# Reading a minibinder's interface with a bacterial UmuC domain-containing protein

The target was a UmuC domain-containing protein from bacteria.

Target sequence: MDNTQKYAVIDLKSFYASVECILRKLDPLNTNLVVADESRTEKTICLAVSPALRSYNISGRLRLFELIQKVKTINYERLKIAKYFSAKSYNHLELINNPNLELDYIVAKPRMSTYIDYSSKISVFI

Starting binder: QSPFEIFINAARAGGATEAELKRLFLQGPDEVMEMFHQVEDESEANPDGDEALEAELERRKEEAFRMNDLMLTVYFKALAEIAKANQ

Here is the predicted structure of the unmutated complex.
Amino acid sequence: MDNTQKYAVIDLKSFYASVECILRKLDPLNTNLVVADESRTEKTICLAVSPALRSYNISGRLRLFELIQKVKTINYERLKIAKYFSAKSYNHLELINNPNLELDYIVAKPRMSTYIDYSSKISVFI
Amino acid sequence: QSPFEIFINAARAGGATEAELKRLFLQGPDEVMEMFHQVEDESEANPDGDEALEAELERRKEEAFRMNDLMLTVYFKALAEIAKANQ
Repeated sequence: MDNTQKYAVIDLKSFYASVECILRKLDPLNTNLVVADESRTEKTICLAVSPALRSYNISGRLRLFELIQKVKTINYERLKIAKYFSAKSYNHLELINNPNLELDYIVAKPRMSTYIDYSSKISVFI
Repeated sequence: QSPFEIFINAARAGGATEAELKRLFLQGPDEVMEMFHQVEDESEANPDGDEALEAELERRKEEAFRMNDLMLTVYFKALAEIAKANQ
């Protein structure tokens, strides 16, 4: 039995996105997810961008309309290589292994109190 | 030891001023969200992009993120202190 305390590195730019992945039972390291309230306006601020989504050279602190445009540009380049898309995926591992998948992402509505309350379930090394 | 004292001690370890600590404590997570919403609302009201206003809104967005980062840093340090005190 392992008695060693587990440690996690918390990236503030992705924390809320990681919580949303966990609540959806998705892998927080390999899921494309953004926390933003798209019901307000496309100028809404993305409060968090998941690590997987940021790996496509996407800023962690942008407006939703900027994210939309960057993803369109990324998919334009992917389509030039793939020639067609067979489906969409928000799973980074699927996307790197199948060029015929269109890059997609989950938009999660912000719920700040939930994230603060949930933080007690994550081990933190200061 | 009260949760407030734990919060304040952790916030000082995180480098916040007393004025910033008081603001975070009184404003809470909902007030941080209000800072973001005010920037969004004023961005919506600026459709053709007055450059001076756009620059100010970007600075206010950066300030809202600074306050959000401070809140999270303080909160995680407070949680670590509570965990240490219990074990």

Every structure and binding effect described here came from computational prediction, and none was measured.

## The middle of the interface and the target's Arg61 loop

The first step put tyrosine in place of Asn68, in the binder's third helix, and ranked far worse than the starting design. Asn68 had rested against target Tyr16 and hydrogen-bonded to it. The tyrosine kept the touch but lost the bond, reaching on to target Met112 and Leu47 and bonding to the backbone of the latter. Binder Met71 also met target Met112, while binder Phe76 left target Ser119. The small amide probably fitted this spot better than a bulky ring, despite the ring's new contacts.

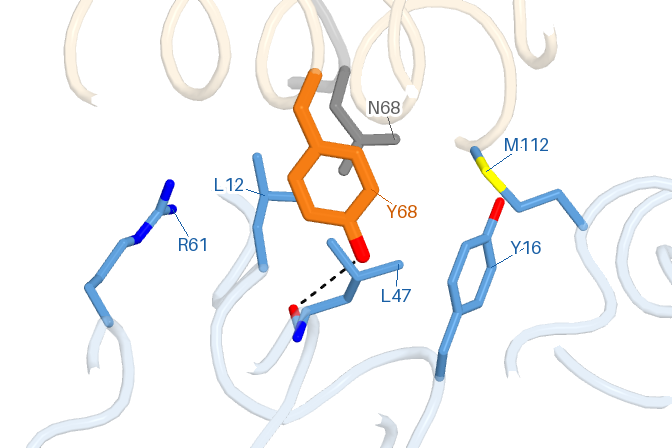
Tyrosine in place of binder Asn68, with the old side chain gray, the new one orange, and target Leu12, Tyr16, Leu47, Arg61 and Met112 blue. These views use one predicted model apiece and draw its polar contacts as dashes; the text follows the consensus of the predictions, so the two can differ.

Aspartate in place of Arg66, on the same helix, was predicted to boost binding. The arginine had no lasting contact with the target, whereas the aspartate formed a salt bridge with target Arg61, as binder Glu62 now did too. Trading a positive charge for a negative one plausibly suited this basic loop, and binder Lys61 also ceased to crowd the like charge of target Arg63. Farther away, binder Tyr75 exchanged its packing against target Ile116 for a hydrogen bond to Ser119, and binder Phe76 left target Ile10. This variant became the parent, the design on which further swaps were made and judged.

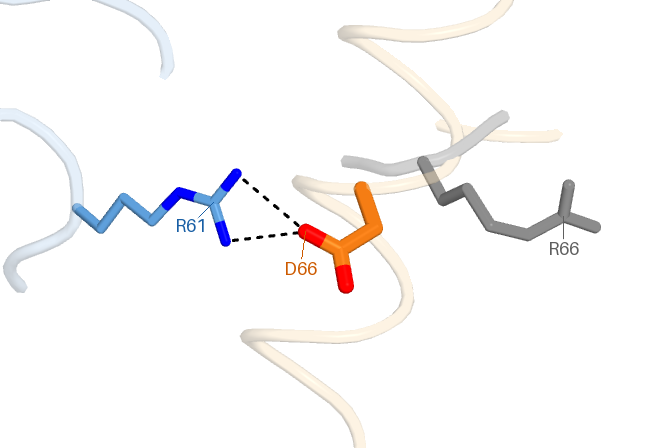
Aspartate in place of binder Arg66, beside target Arg61.

With glutamine in place of Asp69, a turn farther along, the predicted effect was negative. Asp69 had lain against target Lys13 and paired with the charge of target Arg61; glutamine only grazed target Leu12 and Arg61. A neutral amide cannot form a salt bridge, which likely explained the decline. The parent kept Asp69.

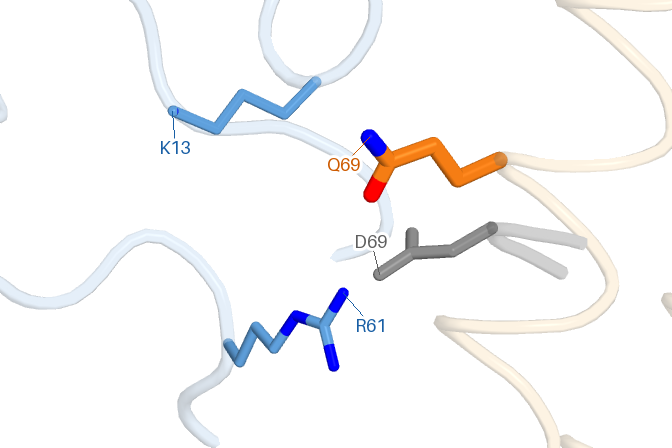
Glutamine in place of binder Asp69, with target Lys13 and Arg61.

Phenylalanine in place of Met33, in the second helix, ranked worse than the parent. Methionine had spanned target Leu47 and Met112, but the ring reached only Met112. Both side chains are hydrophobic, so shape was the likely difference: a flexible chain can bend between neighbors where a rigid ring cannot.

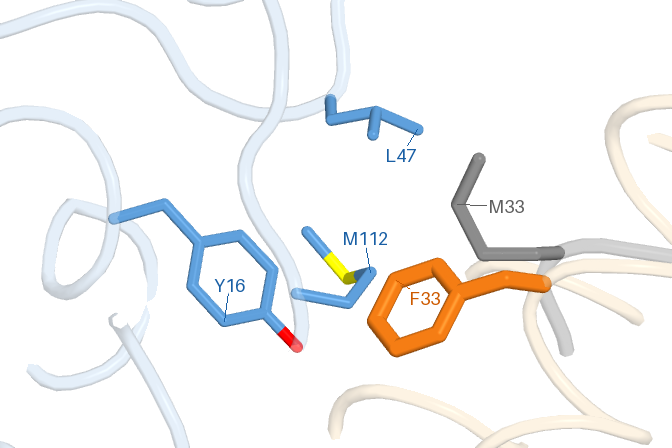
Phenylalanine in place of binder Met33, near target Tyr16, Leu47 and Met112.

Glycine in place of Lys61, in the third helix, was predicted to diminish binding sharply. The lysine had leaned on target Ile45 and hydrogen-bonded to the backbone of target Arg61. Glycine held no stable contact, and the binder shifted, separating its Glu40 from target Ile45 as a packing partner, its Ser43 from target Lys43 and its Phe65 from target Leu47. Lysine's hydrocarbon stem and polar tip apparently helped seat this region, and glycine may also have loosened the helix.

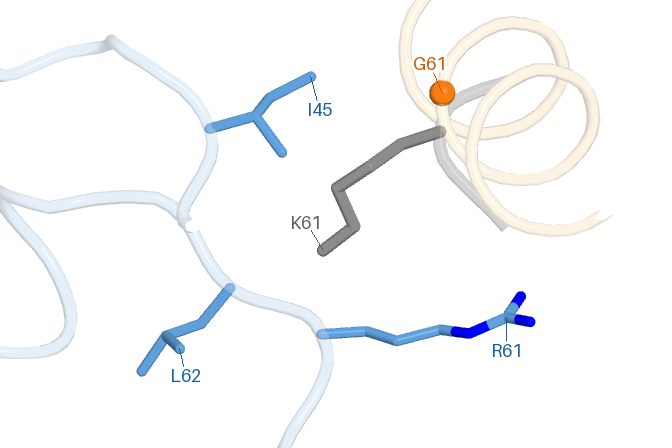
Glycine in place of binder Lys61, with target Ile45, Arg61 and Leu62.

## The second helix and its neighbors on the third

Methionine in place of Lys22, early in the second helix, was predicted to be harmless, ranking about level with the parent. Lysine had touched target Ile116, while methionine found no steady partner. Neither that contact nor the positive charge seemed essential in this parent. The swap was not carried forward.

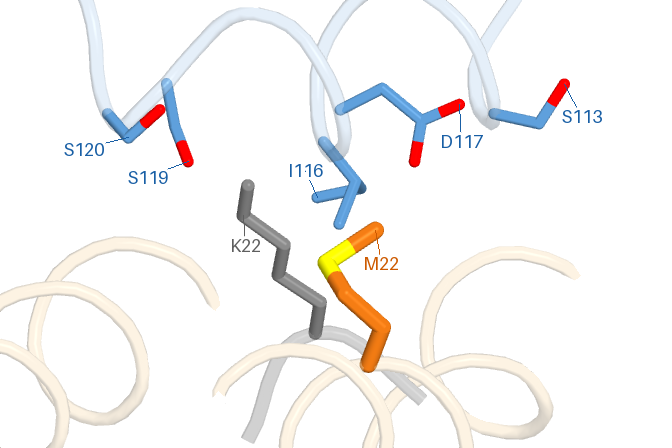
Methionine in place of binder Lys22, with target Ser113, Ile116, Asp117, Ser119 and Ser120.

The next step, phenylalanine in place of Glu40 toward the other end of that helix, ranked far worse. Glutamate had made a salt bridge with target Arg40 and hydrogen bonds to target Thr44 and the Ile45 backbone, while nestling against both Thr44 and Ile45. The ring lay against target Lys43, Thr44, Ile45 and Arg63 but could supply none of those polar bonds, the probable cause of the drop. The binder moved: its Phe4 and Phe7 reached target Ile116 and its Glu34 paired with target Arg40, while its Val39 lost target Ile45 and its Ser43 lost target Lys43 and Arg63.

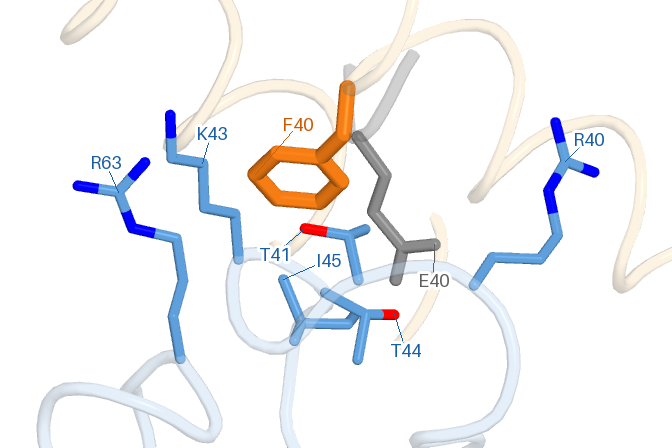
Phenylalanine in place of binder Glu40, among target Arg40, Thr41, Lys43, Thr44, Ile45 and Arg63.

Aspartate in place of Glu62, in the third helix, had a negative predicted effect. The shorter acid still formed a salt bridge with target Arg61, so the local contact did not explain the result. Along the helix, binder Tyr75 and Phe76 both lost target Ser119, and Tyr75 returned to target Ile116. The cost may have arisen there.

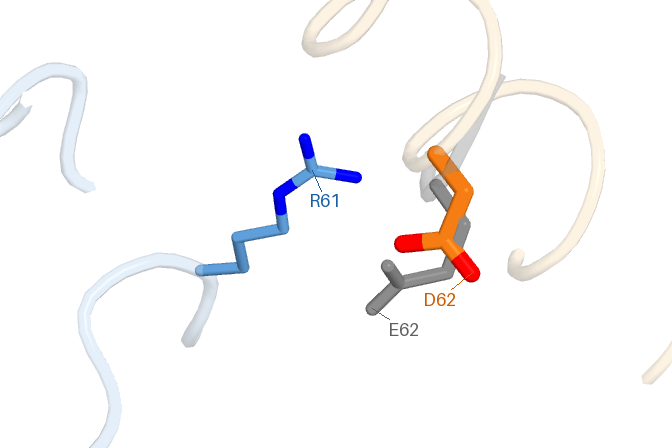
Aspartate in place of binder Glu62, beside target Arg61.

Threonine in place of Glu18, near the start of the second helix, was predicted to be helpful. Glutamate had only brushed target Ser120, and threonine made no persistent contact, but binder Leu26 now settled against target Met112. The benefit was perhaps indirect, arising from how this stretch of helix sat on the target. The variant, carrying both Thr18 and Asp66, became the parent.

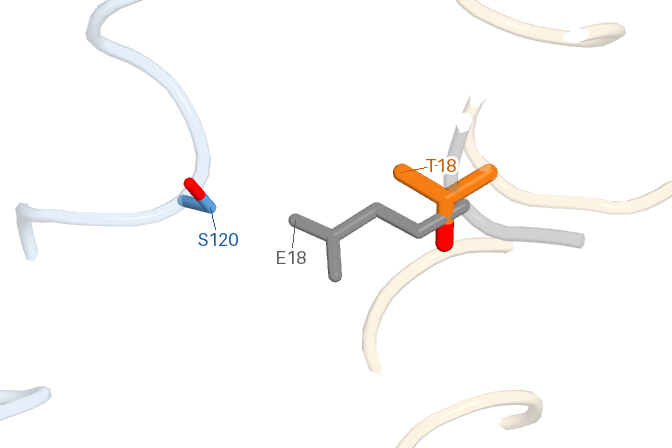
Threonine in place of binder Glu18, near target Ser120.

Asparagine in place of Glu62 left predicted binding about unchanged. The salt bridge to target Arg61 gave way to hydrogen bonding with the same residue, and binder Glu58 lost its salt bridge to target Arg63. A charge at position 62 thus looked dispensable, possibly because binder Asp66 and Asp69 also served that arginine. Asparagine is about as short as aspartate, so length alone was unlikely to explain the earlier decline, although the parents differed. Glu62 stayed.

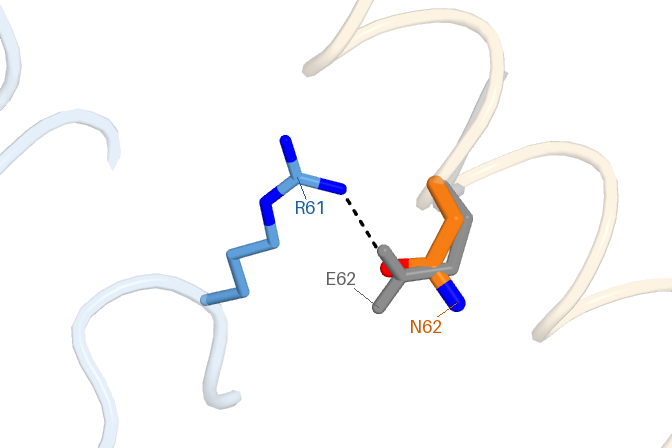
Asparagine in place of binder Glu62, with target Arg61.

A turn along the third helix, aspartate in place of Phe65 was predicted to be very harmful. The ring had covered target Ile45, Leu47 and Arg61. Aspartate stayed against Arg61 and formed salt bridges with it and target Lys13, but abandoned the hydrophobic pair. The binder repositioned, bringing its Met33 to target Pro110 while pulling its Lys22 and Phe25 off target Ile116 and its Leu26 off target Met112. Even beside a basic loop, new charge pairs apparently could not replace nonpolar packing.

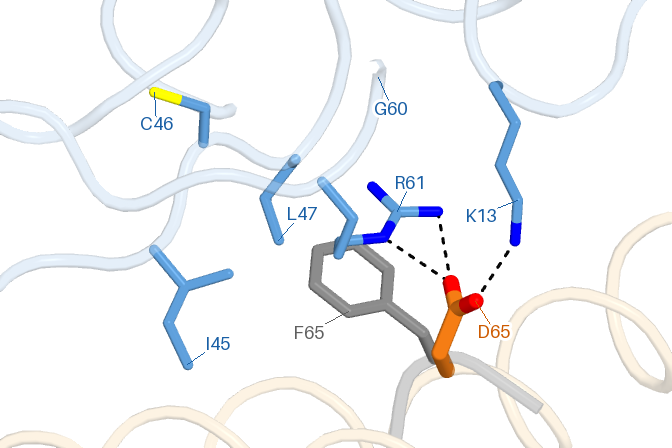
Aspartate in place of binder Phe65, among target Lys13, Ile45, Cys46, Leu47, Gly60 and Arg61.

## The flanks, around target Ile116, Ile126 and Arg40

Asparagine in place of Lys22 ranked far worse than the parent. Like methionine, it gave up the contact with target Ile116, but here the loss spread along the second helix: binder Phe25 also left Ile116, and binder Leu26 left target Met112 and Ser113. Asparagine is shorter and less favorable in helices than lysine or methionine, and may have unsettled the whole segment.

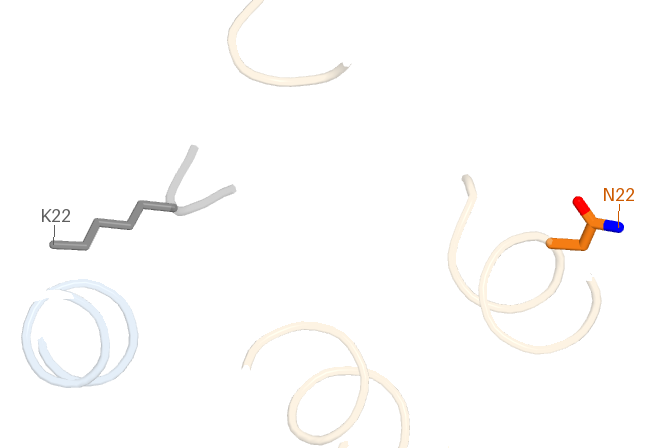
Asparagine in place of binder Lys22, with the parent laid onto the new pose and no target residue near enough to draw.

For leucine in place of Lys77, late in the third helix, the predicted effect was negative. Lysine had reached target Ile126, whereas leucine kept no regular contact, and binder Leu26 lost target Met112. Leucine might seem the natural partner for an isoleucine, but lysine's longer reach probably counted for more.

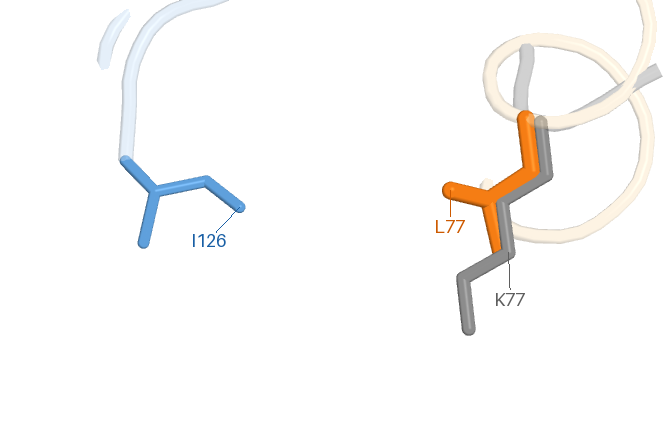
Leucine in place of binder Lys77, near target Ile126.

Leucine in place of Glu40, back on the second helix, was predicted to diminish binding greatly. This variant could not be placed on the target reliably, so its contacts remained unknown. Like phenylalanine, leucine lacks the carboxylate that had bonded to target Arg40, Thr44 and the Ile45 backbone. The two swaps together suggested that nonpolar bulk could not stand in for that network.

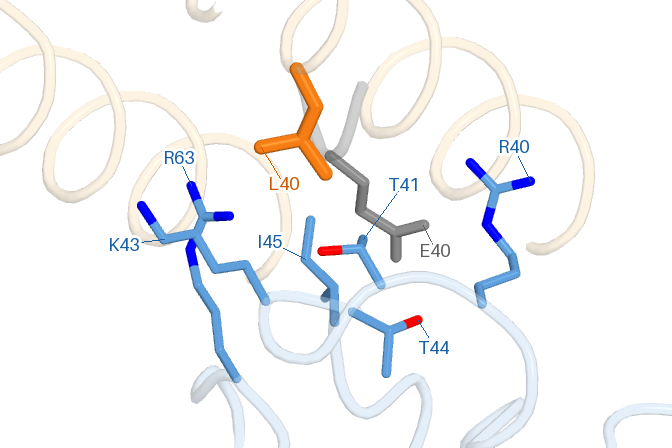
Leucine in place of binder Glu40, laid onto the parent's pose beside target Arg40, Thr41, Lys43, Thr44, Ile45 and Arg63.

Methionine in place of Phe25, earlier in the same helix, had a strongly negative predicted effect. The ring had pressed against target Ile116, and methionine held no stable contact. Binder Pro29 met Ile116 instead, while binder Leu26 came away from target Met112. Hydrophobic character alone seemed insufficient without the ring's broad, rigid face.

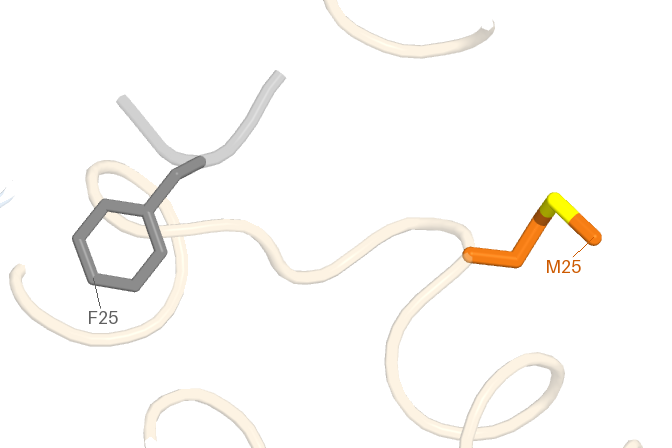
Methionine in place of binder Phe25, with the parent overlaid on the new pose and no target residue within drawing range.

Valine in place of Lys22 was predicted to be highly harmful. It did not maintain the contact with target Ile116; binder Leu26 also lost target Met112, and binder Leu72 lost target Phe15. Valine is short and branches next to the backbone, which helices tend to disfavor. Across the swaps at this position, a long, helix-friendly chain appeared to matter more than charge, with the caveat that methionine had been tried before Thr18 entered the parent.

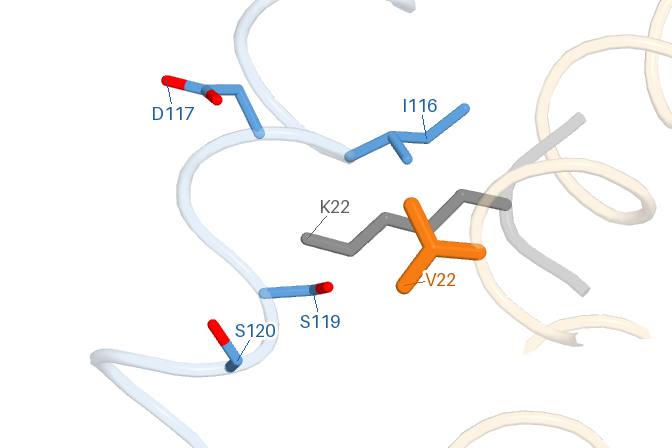
Valine in place of binder Lys22, with target Ile116, Asp117, Ser119 and Ser120.

With arginine in place of Phe25, the design ranked far worse. Arginine found no steady partner where the ring had met target Ile116. The binder shifted, its Lys22 leaving Ile116 and its Leu26 leaving target Met112 and Ser113. A charged tip is a poor match for isoleucine, but since neutral methionine had also fared badly, the missing ring was the likelier shared cause.

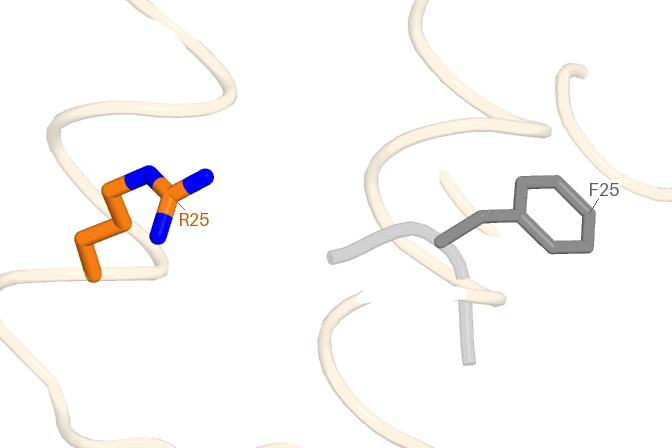
Arginine in place of binder Phe25, with the parent superimposed on the new pose and no target residue close enough to show.

## The interface as a whole

The best design of the series carried threonine in place of Glu18 and aspartate in place of Arg66. It ranked far better than the start, and its interface was predicted with confidence.

Its sequence: QSPFEIFINAARAGGATTAELKRLFLQGPDEVMEMFHQVEDESEANPDGDEALEAELERRKEEAFDMNDLMLTVYFKALAEIAKANQ

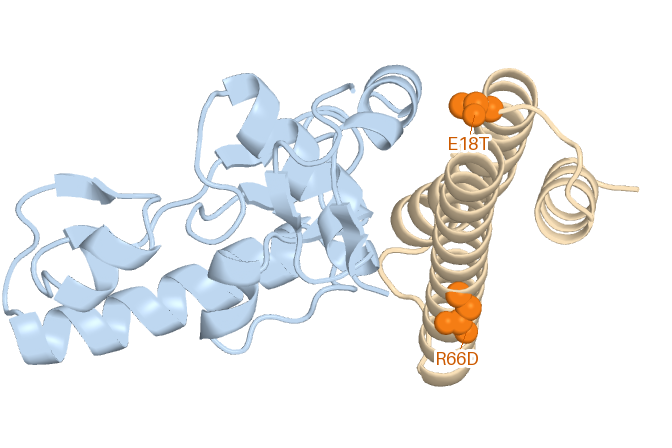
The whole final complex, with the target pale blue, the binder pale orange, and the changed side chains, Thr18 and Asp66, as orange spheres.

The predictions favored acidic binder side chains facing the target's basic loops: glutamate at 40 for target Arg40, Thr44 and the Ile45 backbone, and aspartates at 66 and 69 for target Arg61. Binder position 62 accepted glutamate or asparagine, while aspartate ranked worse.

They also favored nonpolar contacts of particular shapes: an aromatic ring at 65 over target Ile45 and Leu47, another at 25 against target Ile116, and flexible methionine at 33 between target Leu47 and Met112. Elsewhere on the binder, they preferred long lysines at 61 and 77, lysine or methionine at 22, a small hydrogen-bonding asparagine at 68, and threonine over glutamate at 18. Binder Leu26, Phe36, Leu72, Tyr75 and Phe76 added packing in the model but were never varied.

The swaps to avoid, by these predictions, were those that made binder position 40 nonpolar, neutralized 69, removed the rings at 25 or 65, put rings at 33 or 68, or gave 22, 61 or 77 a much shorter or branched side chain.